Target, a bacterial anti-sigma factor antagonist: MSLEIQIHKNIGAQNSDAVTVNLAGSLDTATAPDLERQLAPVLSGSVKDMIFDLAQLKFISSAGLRIFAAARKTLREHHGQASFVHMQPQIQEVFEIIRSLPGVAVFQDEAELDQYLAARQHSHAS

Starting binder, a 63-residue minibinder: SKEEIARRLKSVLTKMDDVLYLMFENGYKNPKLKKQYKRLFKKYDELMKEFGGDDEELFAYFQ

Structure prediction before any mutation:
């Protein structure tokens, strides 16, 4: 499986601290290292908002979710945030599978994860 | 060594991806696949404790 990663800084004075990460394909154990490597220099910079655009993401595994969790943690340490938008329904089903497996902890709270992702997509931008 | 533990972690994670994909393809209702995923995750968790690093360090060994 393959993953295409495109990282865009928002062009404009108002959003110079924001970065959009477009993901297409499969984010799994084989592709997660490439994403982590590309995110590292961005996360070490001055970014405040990292927006993961998941419109073309077809599959995600626990390795991929751990990258999202690590990015979110790093951004919170710098008083920023990670956002996840345009999540396809099948990706939400993968979250439900992982949520149904006690002891598979990717996020601190399963209900918090559901609310967080749903709230980010609840903007009616679907 | 950390290299050997990382290699074992990559193997376990890859197997977890395969099982998760099968659950995705087969409607997420197969209790055997859920049980298999839980066993693999337990092994992953134990190996991660032995590895002693974080995901960033682990993924560096995968490259």
């Amino acid at each position: 499986m393959s993953l295409e990663i495109q990282i865009h800084k928002n062009i404009g004075a108002q959003n110079s601290d924001a970065v959009t990460v477009n993901l297409a394909g499969s984010l799994d154990t084989a592709t997660a290292p490439d994403l982590e490597r590309q995110l590292a220099p961005v996360l070490s910079g001055s970014v405040k908002d990292m927006i993961f655009d998941l419109a073309q993401l077809k599959f995600i595994s626990s390795a991929g979710l751990r990258i999202f969790a690590a990015a979110r943690k790093t951004l919170r340490e710098h008083h920023g945030q990670a956002s996840f938008v345009h999540m396809q329904p099948q990706i939400q089903e993968v979250f439900e599978i992982i949520r149904s497996l006690p002891g598979v902890a990717v996020f601190q709270d399963e209900a918090e994860l559901d609310q967080y992702l749903a709230a980010r997509q609840h903007s009616h931008a679907s | 060594s950390k290299e050997e533990i990382a290699r074992r972690l990559k193997s376990v994670l890859t197997k977890m991806d395969d099982v998760l994909y099968l659950m995705f393809e087969n409607g997420y209702k197969n209790p055997k696949l859920k049980k298999q995923y839980k066993r693999l995750f337990k092994k992953y968790d134990e190996l991660m404790k032995e590895f002693g690093g974080d995901d960033e360090e682990l993924f560096a060994y995968f490259q």

The site combines a hydrophobic surface (target F59, V94, I97, L101 and V104) with polar residues including D28, T29 and S61, and helical residues around P33 and R66. The binder meets it with three helices and a loop. All structures and binding effects here are computed, and none is measured by experiment. Each mutant is compared with the parent sequence, the best design so far, and replaces it only by improving on it.

## Mutant 1: L20V

The predicted effect of L20V is negative. In binder helix 1, L20 rests against target F59, S61, V94 and I97, whereas valine reaches only F59. Binder F24 also loses contact with target F59. The shorter side chain probably underfills this largely hydrophobic patch.

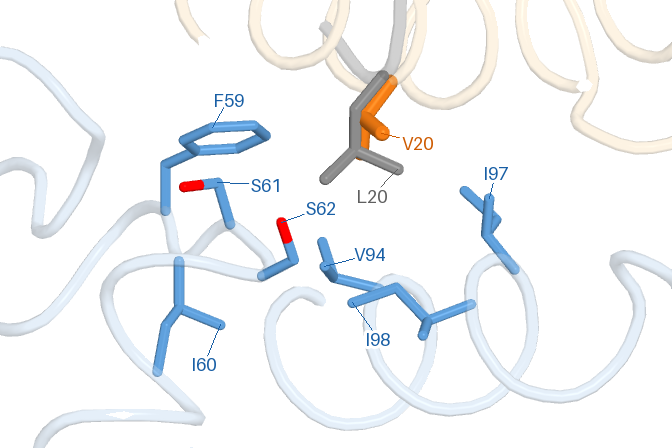
L20V near target F59, S61, V94 and I97, with the old side chain gray, the new one orange and target residues blue. Here and below, any dashes link polar atoms that lie close in one sampled model; a bond that most other predictions lack is treated as absent in the text.

## Mutant 2: T14N

With T14N, computed binding goes down. The helix 1 threonine only grazes target T29, and asparagine presses against it. However, binder D17 stops packing against target T29 and S61, and binder K34 leaves target L101. The added contact may come at the expense of the surrounding fit.

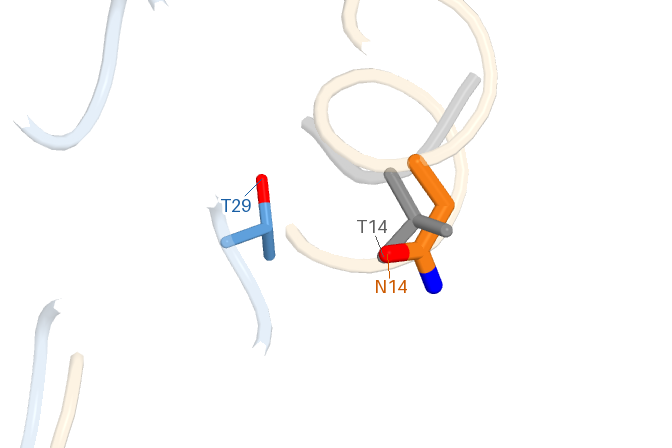
T14N beside target T29.

## Mutant 3: F24L

F24L leaves predicted binding essentially unchanged. At this helix 1 position, phenylalanine contacts target F59 and Q90, while leucine lies against E93, V94 and I97 instead. Binder D17 gains hydrogen bonds to target S62 as binder L13 loses target T29. These exchanges appear to balance, and the parent sequence keeps F24.

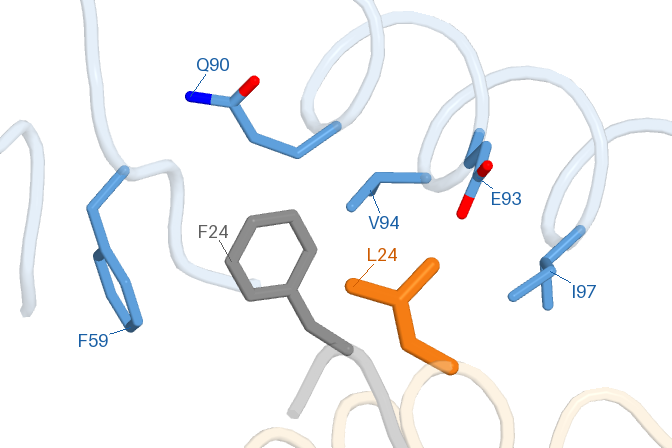
F24L among target F59, Q90, E93, V94 and I97.

## Mutant 4: L20G+F41Q

L20G+F41Q is computed to be strongly unfavorable, and no reliable complex is obtained. Glycine removes the side chain covering target F59 and V94, and can destabilize a helix. Glutamine puts a polar amide in helix 2 where a ring met target G103 and V104. Either mutation could be responsible.

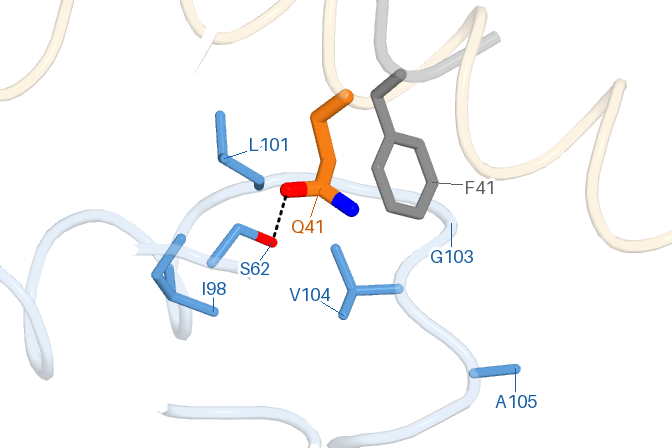
F41Q near target L101, G103 and V104.

## Mutant 5: F41V

F41V is inferior by the score, and its placement on the target is uncertain. Valine remains hydrophobic but is much shorter than the phenylalanine that reaches target G103 and V104. Hydrophobicity alone therefore seems insufficient here.

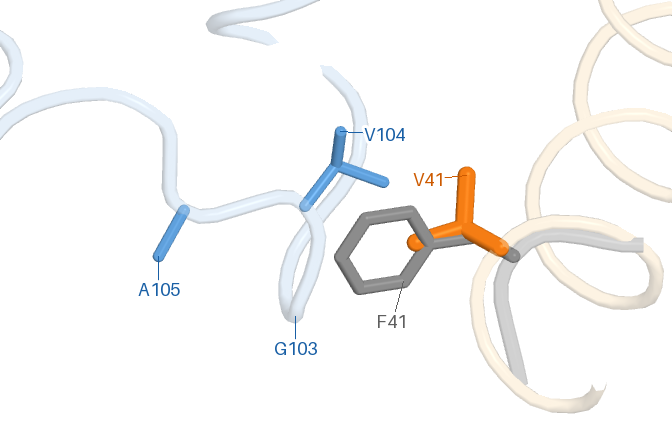
F41V laid onto the parent's pose, near target G103, V104 and A105.

## Mutant 6: D17L

Computed binding falls sharply with D17L, which yields no dependable pose. In helix 1, D17 hydrogen-bonds to the backbone and side chain of target T29 and to S61. Leucine cannot form these bonds, and their loss likely outweighs any relief of repulsion from nearby target D28.

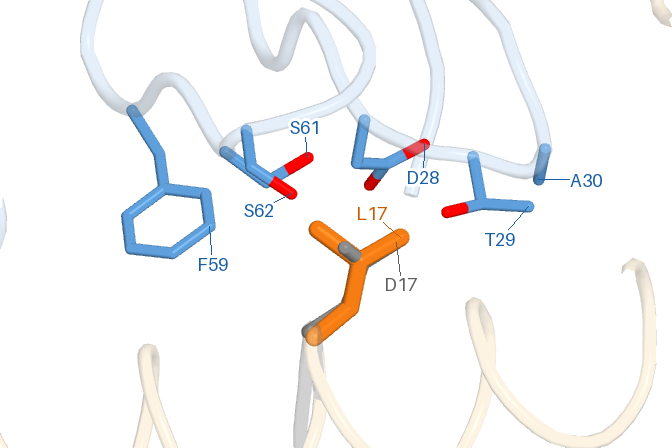
D17L laid onto the parent's pose, near target D28, T29 and S61.

## Mutant 7: L13Y+F59L

The predicted effect of L13Y+F59L is neutral. The pose shifts: in helix 1, binder residue 13 trades target T29 for contacts with S62 and R66 and a hydrogen bond to the A63 backbone. In helix 3, binder residue 59 leaves target A32, P33, E36 and I67 for R66. Binder D17 moves its hydrogen bonding from target T29 to S62. This alternative arrangement is not carried forward.

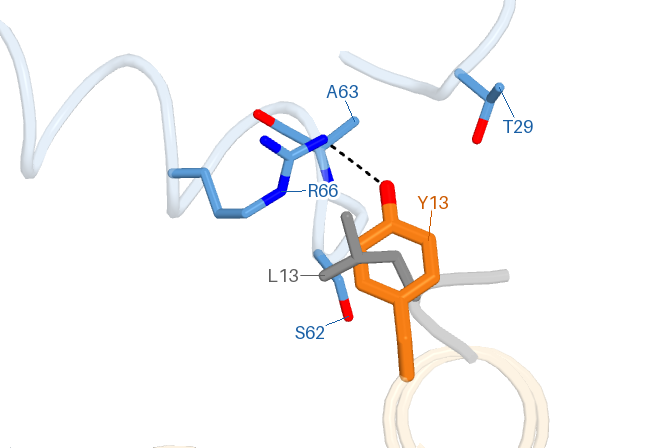
L13Y with target T29, S62, A63 and R66.

## Mutant 8: D17Q+F24I

D17Q+F24I is far inferior by the score, with no trustworthy binding geometry. Glutamine can hydrogen-bond, but it is neutral and longer than aspartate, so it may fit target T29 and S61 poorly. Isoleucine simultaneously removes the ring contacting target F59 and Q90. The two effects cannot be separated.

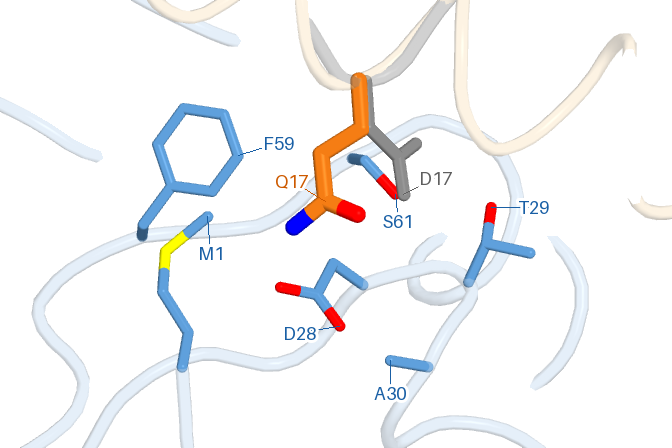
D17Q laid onto the parent's pose, near target D28, T29 and S61.

## Mutant 9: Y28E

Y28E has a large negative predicted effect, and the complex cannot be modelled with confidence. Y28, in a binder loop, covers target I97. Glutamate plausibly suits this spot poorly because it offers less nonpolar surface and brings negative charge toward target E93.

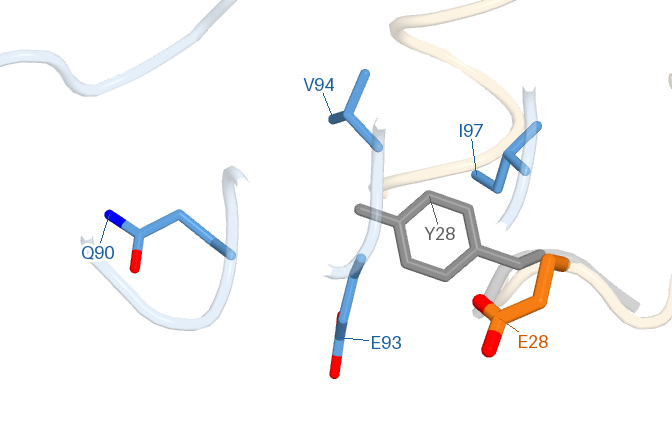
Y28E laid onto the parent's pose, near target Q90, E93 and I97.

## Mutant 10: Y21R+E56A

For Y21R+E56A, computed binding goes up. In helix 1, arginine keeps the tyrosine's contact with target F59, reaches M1 and forms a salt bridge with D28. In helix 3, alanine removes a negative charge beside target E36. Both mutations plausibly improve charge matching, although their shares are unresolved. This mutant becomes the parent sequence.

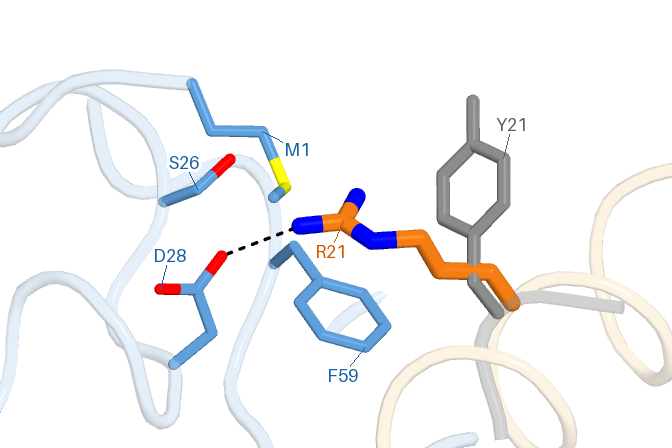
Y21R with target M1, S26, D28 and F59.

## Mutant 11: K10Y+K38R

K10Y+K38R is computed to be favorable. In helix 1, tyrosine settles against target T29, which lysine hardly reached, while binder F62 loses its contact there. In helix 2, residue 38 only skims target P102 as either lysine or arginine. The ring's packing is a possible explanation, but neither mutation is tested alone. Both enter the parent sequence.

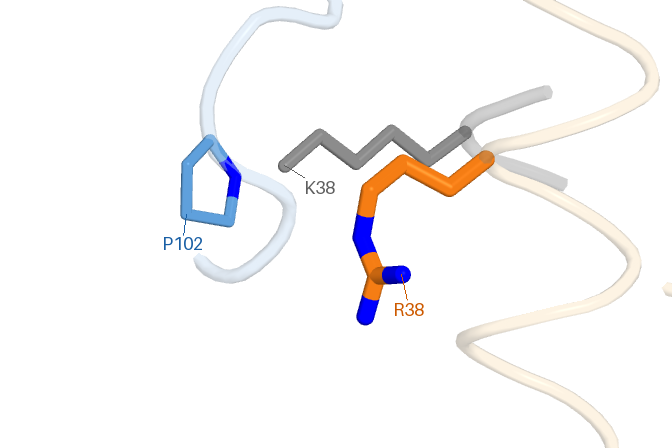
K38R beside target P102.

## Mutant 12: K34R

K34R is superior by the score and is carried forward. The local contacts do not explain this: the helix 2 lysine hydrogen-bonds to target S100 and touches L101, whereas arginine only brushes I97 and S100. The benefit may be indirect, since binder D17, Y37 and F41 gain packing with target F59, I97 and L101, respectively, although D17 loses its bond to target S61.

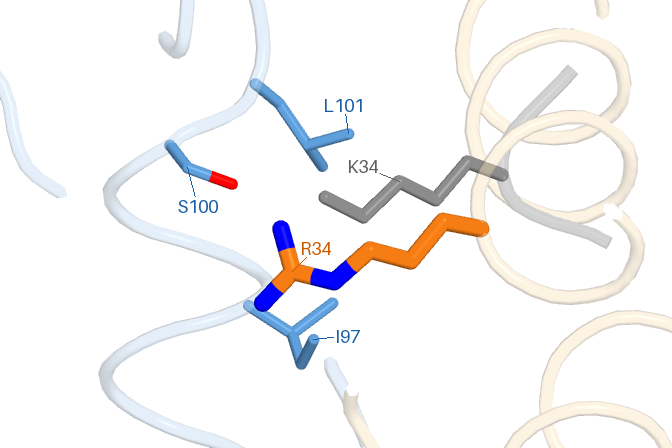
K34R near target I97, S100 and L101.

## Mutant 13: L20F+Y28R

The predicted effect of L20F+Y28R is strongly negative. F20 extends beyond target F59 and V94 to S61, I97 and I98, and R28 gives up target Q90 but forms a salt bridge with E93. Despite these additions, the packing gained with K34R disappears. Crowding at position 20 or loss of the ring at 28 could be the cause.

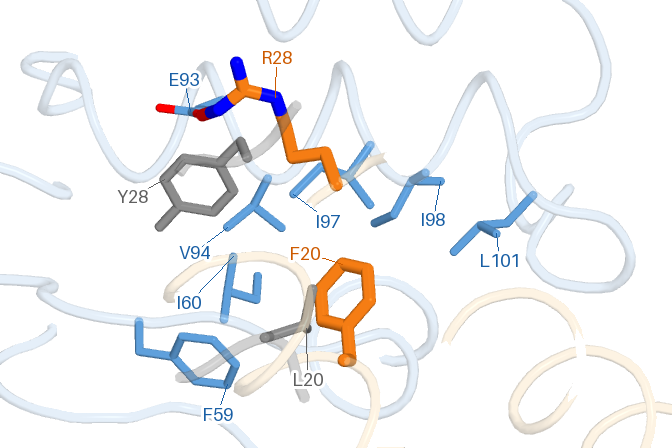
L20F+Y28R with target F59, E93, V94, I97 and I98.

## Mutant 14: L13F+R38A

L13F+R38A lowers computed binding. F13 retains the contacts with target T29 and adds S62 and A63, but A38 largely gives up the arginine's packing against target L101 in the current parent. Binder R21 and D55 also lose packing with target M1 and R66, respectively. The larger ring apparently does not offset these losses.

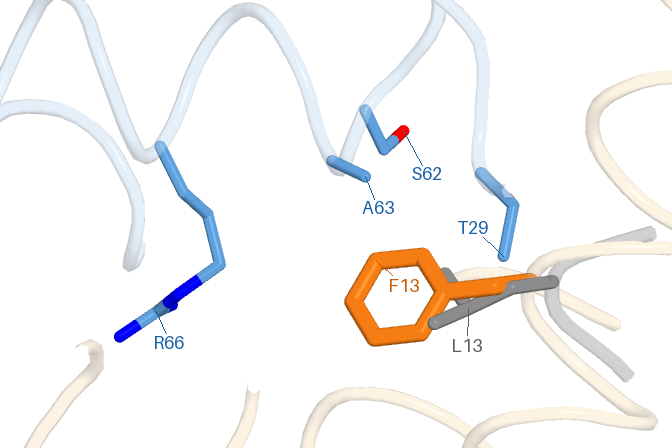
L13F with target T29, S62, A63 and R66.

## Mutant 15: R34K+F41N

R34K+F41N is computed to be unfavorable. The restored lysine again touches target L101. N41 hydrogen-bonds to target R66 and the G103 backbone and retains V104, but loses L101. Polar bonds may substitute poorly for the ring, although reversing the favorable K34R mutation could also explain the decline.

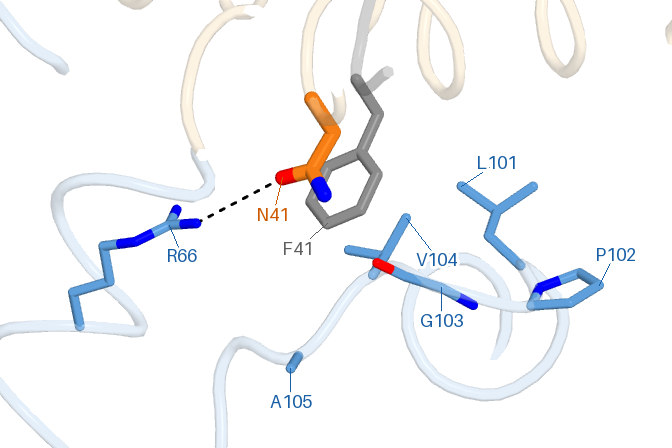
F41N with target R66, L101, G103 and V104.

## Mutant 16: D17Y

By the score, D17Y is markedly inferior, and no convincing pose emerges. The aspartate hydrogen-bonds to target T29 and lies against F59. Tyrosine probably cannot place its hydroxyl where the compact carboxylate sat. Together with the leucine and glutamine variants, this suggests a need for a short hydrogen-bond acceptor.

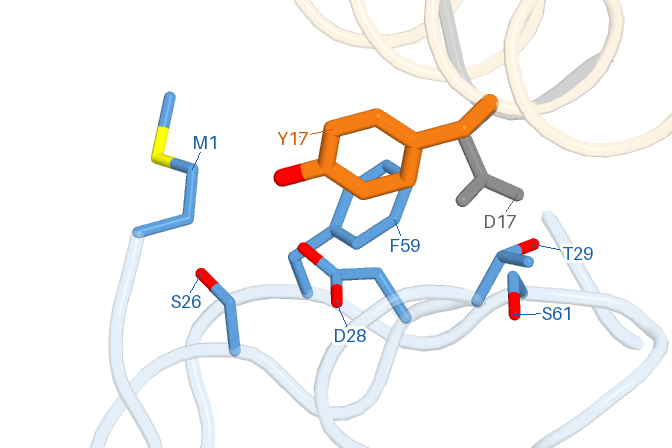
D17Y laid onto the parent's pose, near target D28, T29, F59 and S61.

## Mutant 17: R21L

Computed binding drops steeply with R21L. Leucine still contacts target F59 but loses M1 and the salt bridge with D28. This single mutation supports a role for arginine's charge and reach, beyond simply covering the target's aromatic ring.

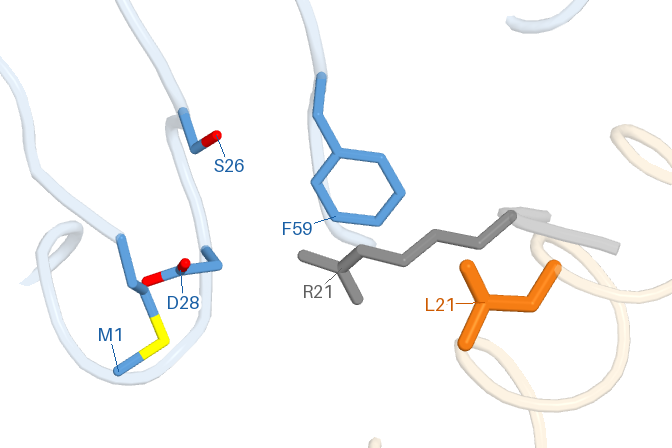
R21L with target M1, D28 and F59.

## Mutant 18: T14S+F41M

T14S+F41M has a negative predicted effect. Serine, like threonine, scarcely meets target T29. Methionine keeps target V104 but loses L101, and binder Y44 loses its hydrogen bond to target R66. The result fits a preference for phenylalanine at 41, though T14S may contribute.

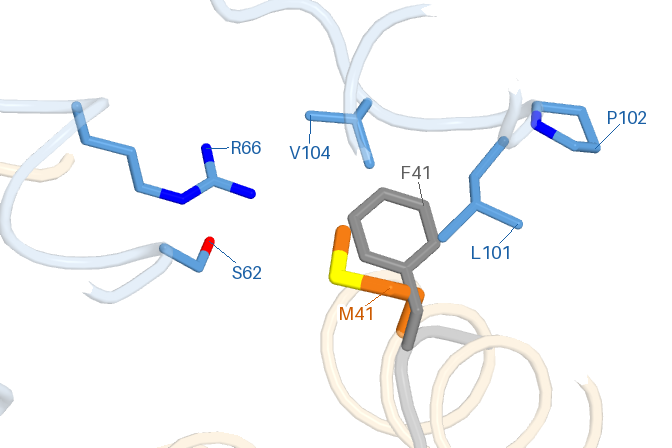
F41M with target R66, L101 and V104.

## Final design and site preferences

The best design is mutant 12, which carries K10Y+Y21R+K34R+K38R+E56A. It is far superior to the starting binder by the score, and its interface is predicted with confidence.

Final sequence: SKEEIARRLYSVLTKMDDVLRLMFENGYKNPKLRKQYRRLFKKYDELMKEFGGDDAELFAYFQ

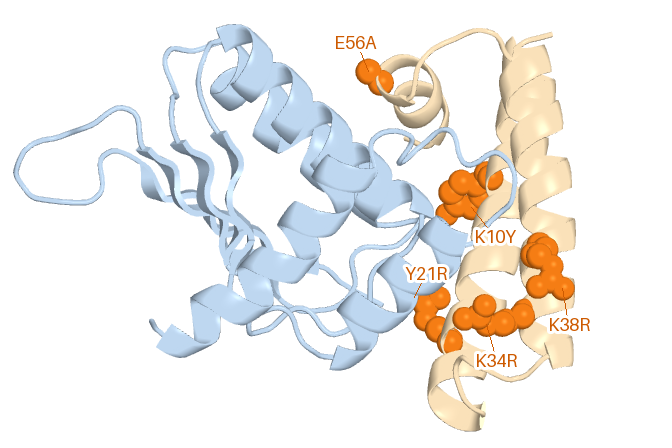
The final complex, with the target pale blue, the binder pale orange and side chains that differ from the start as orange spheres.

The predictions favor a binder that grips the polar loop with a short acceptor, D17, bonded to target T29, and a long cation, R21, paired with target D28. On the hydrophobic surface, they favor leucine at binder position 20 against target F59 and V94, tyrosine at 28 over target I97, and phenylalanine at 41 against target L101 and V104. Binder Y44 and D55 engage target R66, but neither is varied.

Arginine is preferred to lysine at binder position 34, perhaps indirectly. Binder Y10, R38 and A56 are supported only as parts of double mutants, and position 24 tolerates leucine.

The predictions argue against bulky or nonpolar residues at binder position 17, a shorter side chain at 20, an acid at 28, a neutral aliphatic residue at 21, and replacing the ring at 41. Added contacts are a poor guide when they displace existing packing elsewhere in the interface.